The starting design is an 81-residue minibinder that lays three strands against a DUF4177 domain-containing protein from Spartinivicinus. All structures and binding effects described here are computed rather than measured, and they may be mistaken.

Target: MHKIVYTSIKTITVLLLFITPFAQAHDSVQELAYCEAEPDGRNPDCYNISDRRRINSNLRDMLDDGWQLTSVVANSTTGLNYFYFTRLRE

Starting design: SRLRDAAIETIDKYAGSAPTVPRDPDSVESVDLKQVRRLPGGRSRVTLVFDDEDGDFVVVLQSVTDEDAERLEALAAEAAQ

Structure prediction before any mutation:
Amino acid sequence: MHKIVYTSIKTITVLLLFITPFAQAHDSVQELAYCEAEPDGRNPDCYNISDRRRINSNLRDMLDDGWQLTSVVANSTTGLNYFYFTRLRE
Amino acid sequence: SRLRDAAIETIDKYAGSAPTVPRDPDSVESVDLKQVRRLPGGRSRVTLVFDDEDGDFVVVLQSVTDEDAERLEALAAEAAQ
Repeated sequence: MHKIVYTSIKTITVLLLFITPFAQAHDSVQELAYCEAEPDGRNPDCYNISDRRRINSNLRDMLDDGWQLTSVVANSTTGLNYFYFTRLRE
Repeated sequence: SRLRDAAIETIDKYAGSAPTVPRDPDSVESVDLKQVRRLPGGRSRVTLVFDDEDGDFVVVLQSVTDEDAERLEALAAEAAQ
């Protein structure tokens, strides 16, 4: 009787490990940021939207720090572009 | 380098009548392929960073063919060796 209980507990533990990975993946935090810069990326002014802090960076360093460029939006009034970035955190 | 030449050729192909970058192709010492992002419809967004003395500048090609993107990726892999 007790040997069957041990076997069932081990089997349930393995199944639970397969089920829970999807929930843990949804707990990963995506950070959103942008840099306002000239169309060639010069004179950037960067801002982390997710933590509401300025980033002292440039477009090369954003890309080297694991940020992925997701879109570029031109502001025809100012002549500047918004370069939007995302990154998985921790 | 072969990557530099291919990057400039690709920019010329996709930049249209008003090229935004590079400012002076002859002054470019190196090109880094920083990102290739696959898009729907067999298209890719390509992000290139160029070096010059006054700092880096960035070219984003919004919608290149996967063929052109794969060519740049192959040349970037060659350059990394």

Binder D32 and D56 form salt bridges with R60 on a target helix, V49 rests against the same arginine, and K34 pairs with target D64. Binder Q35, R37, R45 and V60 meet the target strand spanning Q68 to V72. Beside a target loop, binder R23 pairs with D40, D52 pairs with R42, and V58 makes a backbone hydrogen bond to D40. Each trial is compared with the reference, the best design up to that point.

For R45Q+V58L, predicted affinity rises sharply over the starting design. On binder strand 2, Q45 keeps the arginine's hydrogen bond to the target T70 backbone. On strand 3, L58 retains the contacts with target D40 and L59 and also reaches F83, plausibly filling hydrophobic space better. Binder R37 gains a bond to the T70 backbone, while R23 leaves the target loop. Neither swap is isolated, and both enter the reference.

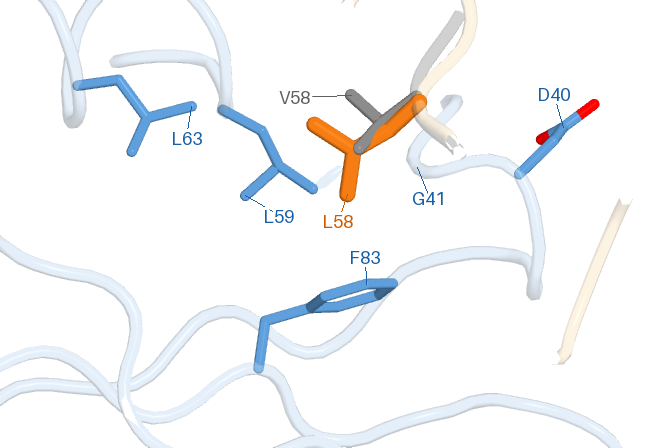
V58L near target D40, L59 and F83, with the old side chain in gray, the new one in orange and target residues in blue. Throughout, dashed lines are the polar contacts of just the one model drawn; some don't hold up in repeat predictions, and the text doesn't count them.

Checked in silico, V49L looks like a wash. The larger strand 2 side chain still lies against target R60, but binder D32 and K34 lose their salt bridge and packing, respectively, with that arginine. The reference is unchanged.

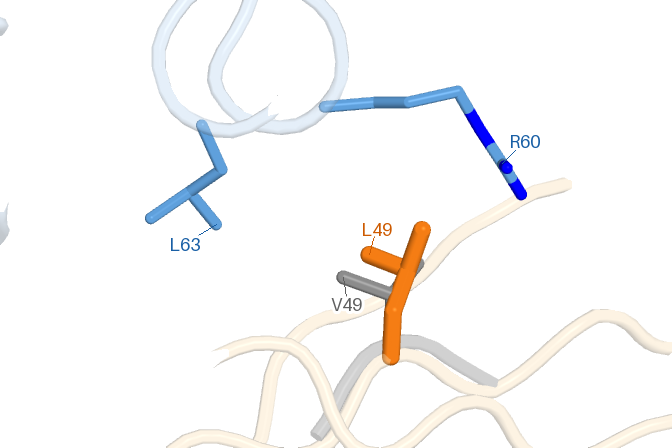
V49L beside target R60 and L63.

As far as predicted binding goes, R37A+D56E is strongly detrimental. On strand 1, alanine gives up the arginine's packing against target Q68 and T70 and its bond to the T70 backbone. Binder E56, on strand 3, keeps the salt bridge to target R60 and adds contacts. Losing the arginine is a plausible cause, although the effects are not separated, and both swaps are dropped.

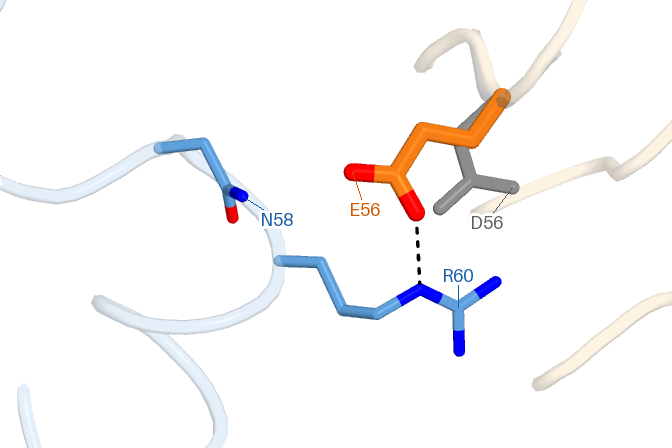
D56E near target N58 and R60.

With K34Y+D54Y, modelled binding deteriorates. Binder Y34 hydrogen-bonds to target R60 and D64 and still covers L63, but a neutral ring cannot replace lysine's salt bridge to D64. Loop position 54 only grazes target R42 with either side chain. The lost charge pair may matter, and neither swap is kept.

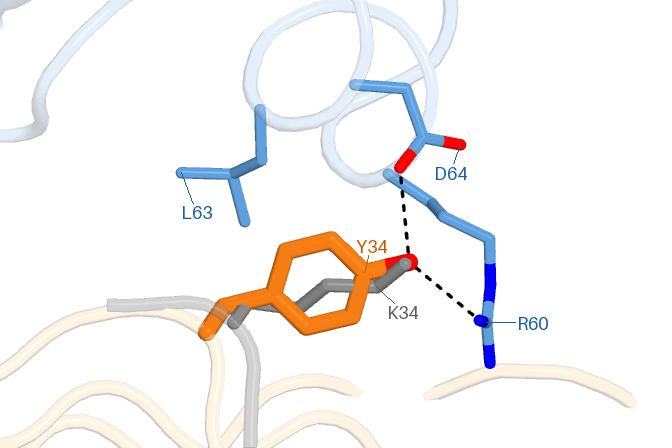
K34Y among target R60, L63 and D64.

The binder carrying K34Y+R37E is predicted to underperform the reference by a wide margin. No reliable pose emerges, so the new contacts cannot be read. The pair removes lysine's charge partnership with target D64 and reverses the charge of the residue that lay on target Q68 and T70. It is discarded.

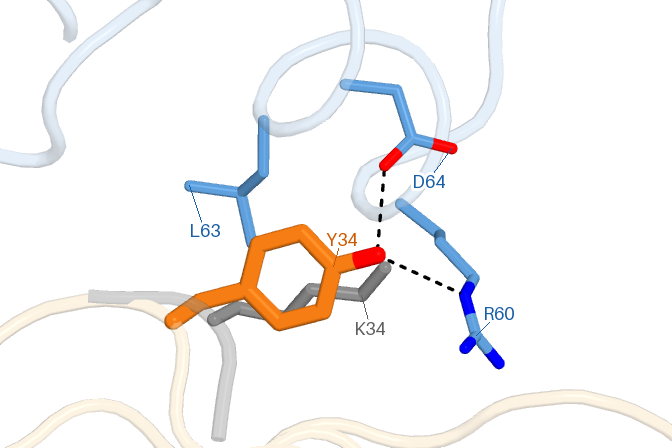
K34Y with target R60, L63 and D64.

D32E+D56E likely makes a looser binder. Both longer acids retain their salt bridges to target R60, but E32, on strand 1, now approaches target D64, and binder R23 comes near target R42. These like-charge encounters may outweigh the added contacts, and the reference stands.

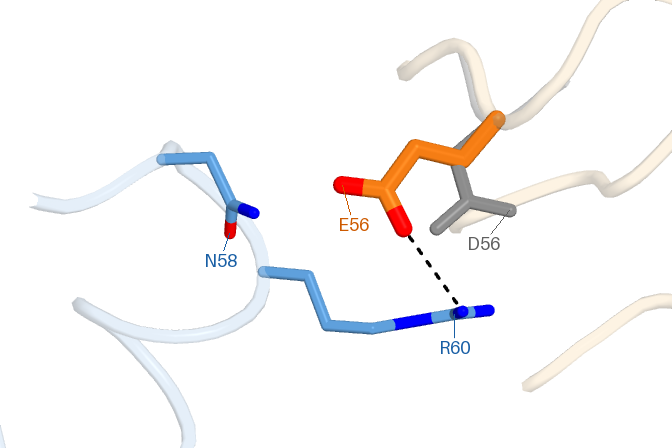
D56E alongside target N58 and R60.

For P19Q, computed affinity rises. The proline, in a binder loop, only brushes target N81, whereas glutamine hydrogen-bonds to the backbone of target P39 and rests on V72. Its length and terminal amide appear to suit a spot offering both a nonpolar surface and a backbone partner. Q19 joins the reference.

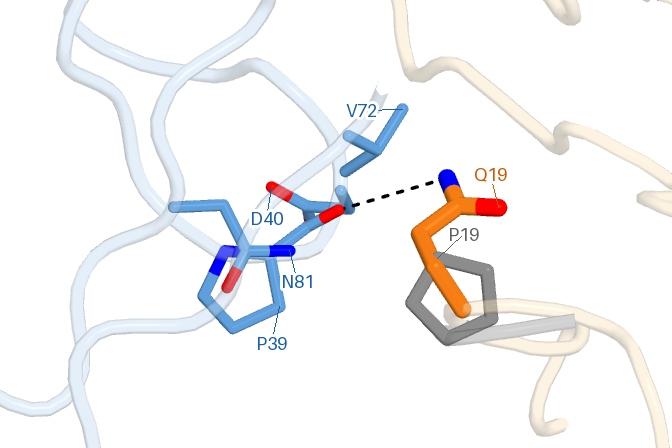
P19Q near target P39, D40, V72 and N81.

In the model, Q19L+F57R looks like a downgrade. Binder L19 stays on target V72 but has no amide to bond with P39. On strand 3, R57 still lies against target D40 and R42, gaining a salt bridge to the first while placing positive charge near the second. Either the missing bond or the repulsion could be responsible, and both swaps are set aside.

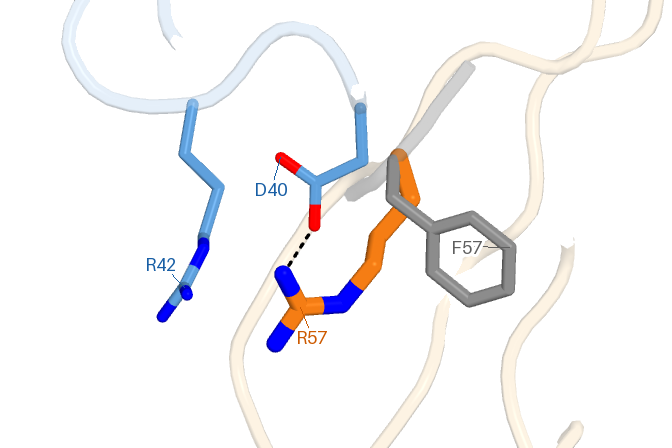
F57R beside target D40 and R42.

D56E+F57I is predicted to be detrimental. Binder E56 contacts target R60 much as aspartate does, while I57 largely loses the phenylalanine's packing on target D40 and R42. A flat ring probably covers this loop better than a compact, branched side chain, though the acid swap may contribute. Neither is retained.

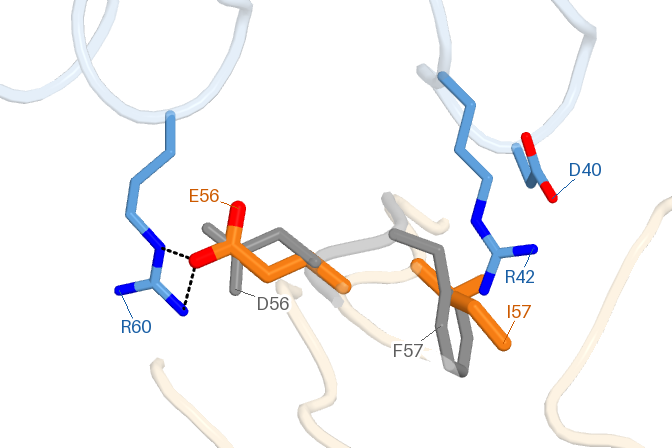
D56E and F57I with target D40, R42 and R60.

With D32W+V49Q, expected binding deteriorates severely. Binder W32 forfeits the salt bridge to target R60 and finds no lasting contact in its place. Q49 still touches R60 but is more polar than valine, and binder K34 and D56 stop packing there. The arginine seems less well accommodated overall, and the pair is rejected.

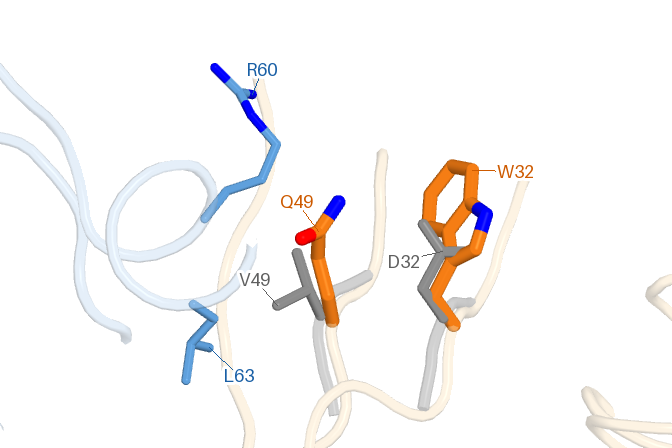
V49Q and D32W near target R60 and L63.

The S27A+V49L variant outperforms the reference in predicted binding. Binder loop position 27 has no persistent target contact before or after, and L49 lies on target R60 as valine did. Some packing by binder K34, D56 and L58 is lost, so the contacts do not explain the gain. V49L alone was neutral on an earlier reference, which leaves the credit uncertain. Both swaps are carried forward.

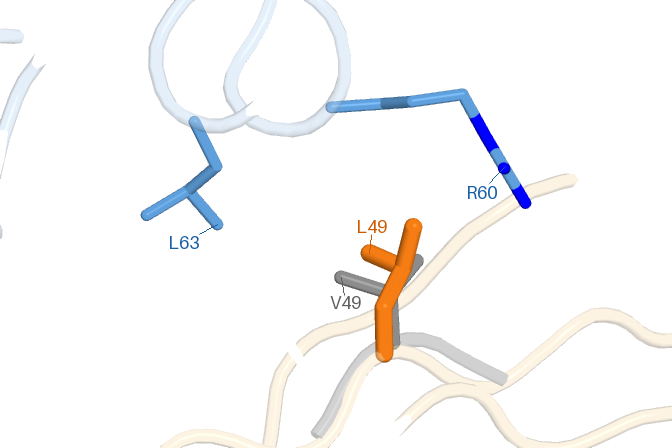
V49L next to target R60 and L63.

K34R likely makes the binder neither tighter nor looser. Arginine reproduces lysine's salt bridge to target D64, its packing on L63 and its proximity to R60. Either long, positive side chain seems to serve, and the reference keeps K34.

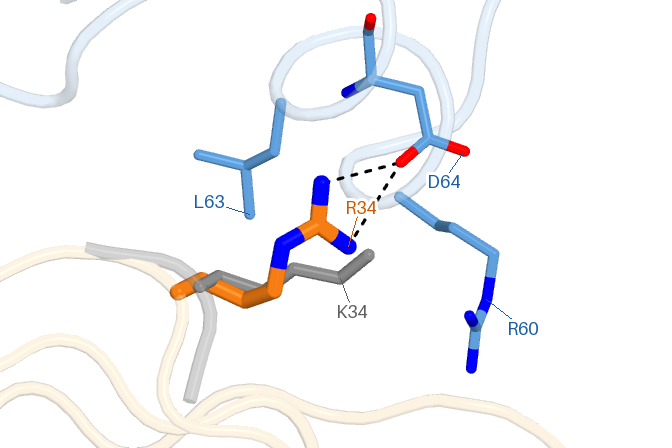
K34R among target R60, L63 and D64.

For D56E alone, predicted affinity falls. Glutamate preserves the salt bridge to target R60, adds packing against it and gains a backbone hydrogen bond to target R42. These contacts do not account for the decline, although a longer, more flexible side chain may cost more to hold in place. D56 stays.

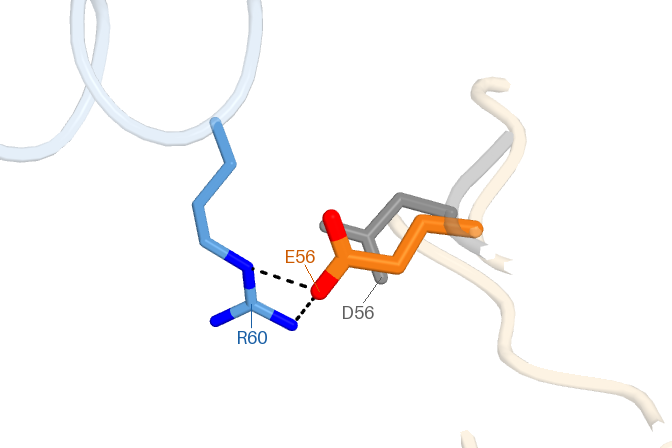
D56E beside target R60.

By computation, I11G+D56E looks about even with the reference. Position 11, in the binder's first helix, makes no sustained target contact with either residue, and E56 again pairs with target R60. The contacts leave unclear why the penalty of D56E alone disappears. Neither swap is adopted.

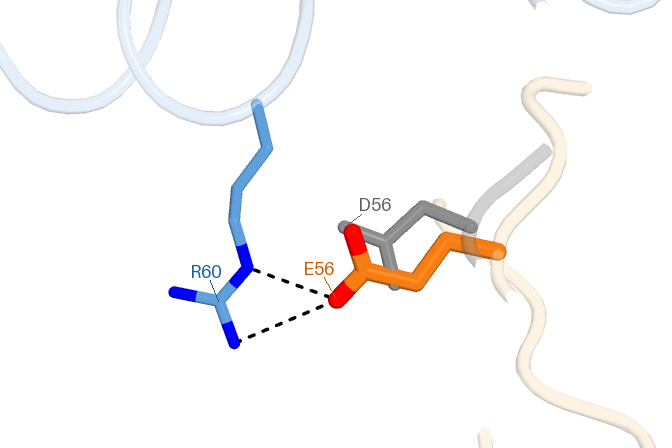
D56E with target R60.

For modelled binding, V21R+D56E is detrimental. Binder loop position 21 stays out of regular contact with the target, while E56 makes the same contacts with target R60 and R42 as it does alone. The outcome also resembles that of the single swap, and the reference is retained.

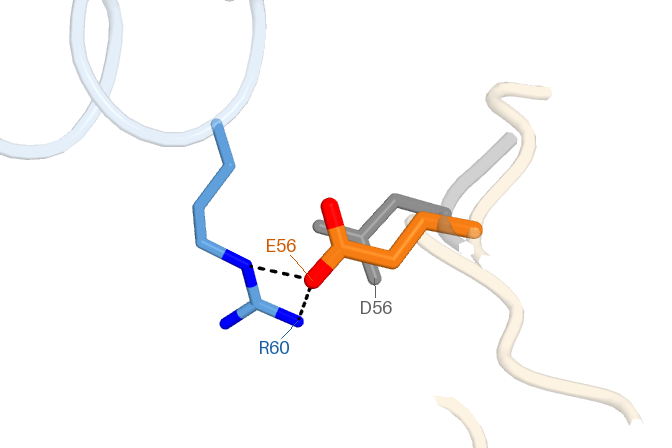
D56E near target R60.

With R37Q+L75A, predicted binding deteriorates sharply. Binder Q37 only skims target L69 and T70, losing the arginine's packing and its bond to the T70 backbone. The hydrogen bonds of binder Q19 and Q45 also disappear. Position 75, in the binder's second helix, does not engage the target, though shrinking it could disturb the fold. Both swaps are dropped.

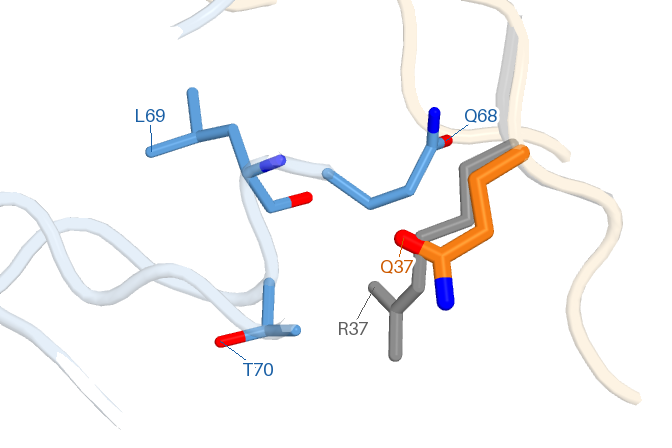
R37Q alongside target Q68, L69 and T70.

Carrying E29D+D56E, the binder is expected to underperform the reference. Neither acid at position 29, on strand 1, holds a target contact, and E56 keeps the salt bridge to target R60. Binder Q19 loses its bond to target P39, and L58 trades target F83 for L59. These shifts may contribute, and the pair is not kept.

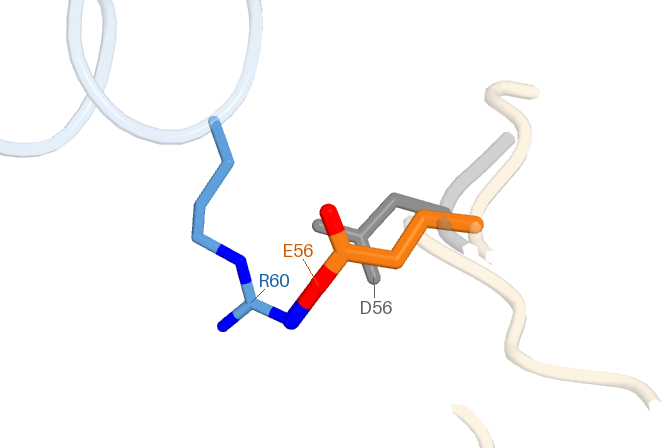
D56E next to target R60.

The best design overall carries P19Q+S27A+R45Q+V49L+V58L. It is predicted to bind far better than the starting design, with a confidently modelled interface.

Final design: SRLRDAAIETIDKYAGSAQTVPRDPDAVESVDLKQVRRLPGGRSQVTLLFDDEDGDFLVVLQSVTDEDAERLEALAAEAAQ

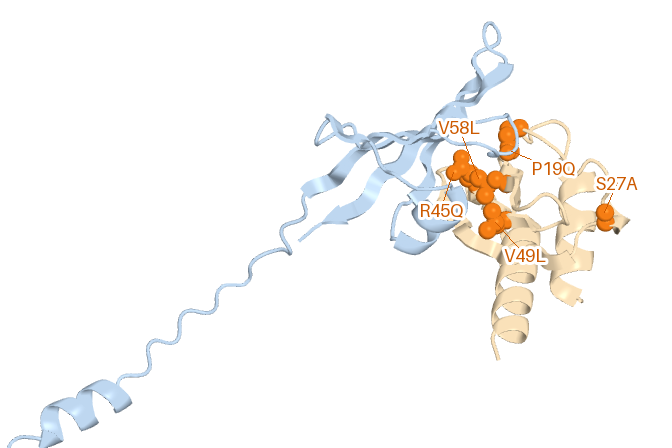
The final complex, with the target in pale blue, the binder in pale orange and side chains that differ from the start as orange spheres.

The predictions favor a binder that engages the target's strand, helix and loop together. Along the strand, they favor binder R37 on target Q68 and T70, glutamines at 35 and 45 bonding to the backbone of target L69 and T70, and nonpolar V60 on target L69 and V72. Every variant replacing R37 fares far worse, although each also carries a second swap. At the helix, they favor lysine or arginine at binder position 34 for target D64, with aspartate at 56 and a nonpolar residue at 49 for target R60. Around the loop, they favor binder Q19 bonding to target P39, D52 pairing with target R42, F57 covering target D40 and R42, and L58 reaching target F83 while its backbone bonds to D40.

The predictions generally disfavor glutamate at binder position 56, despite its added contacts and one neutral pairing. On the weaker evidence of paired swaps, they also argue against removing the positive charge at 34, the amide at 19 or the ring at 57, and against enlarging D32.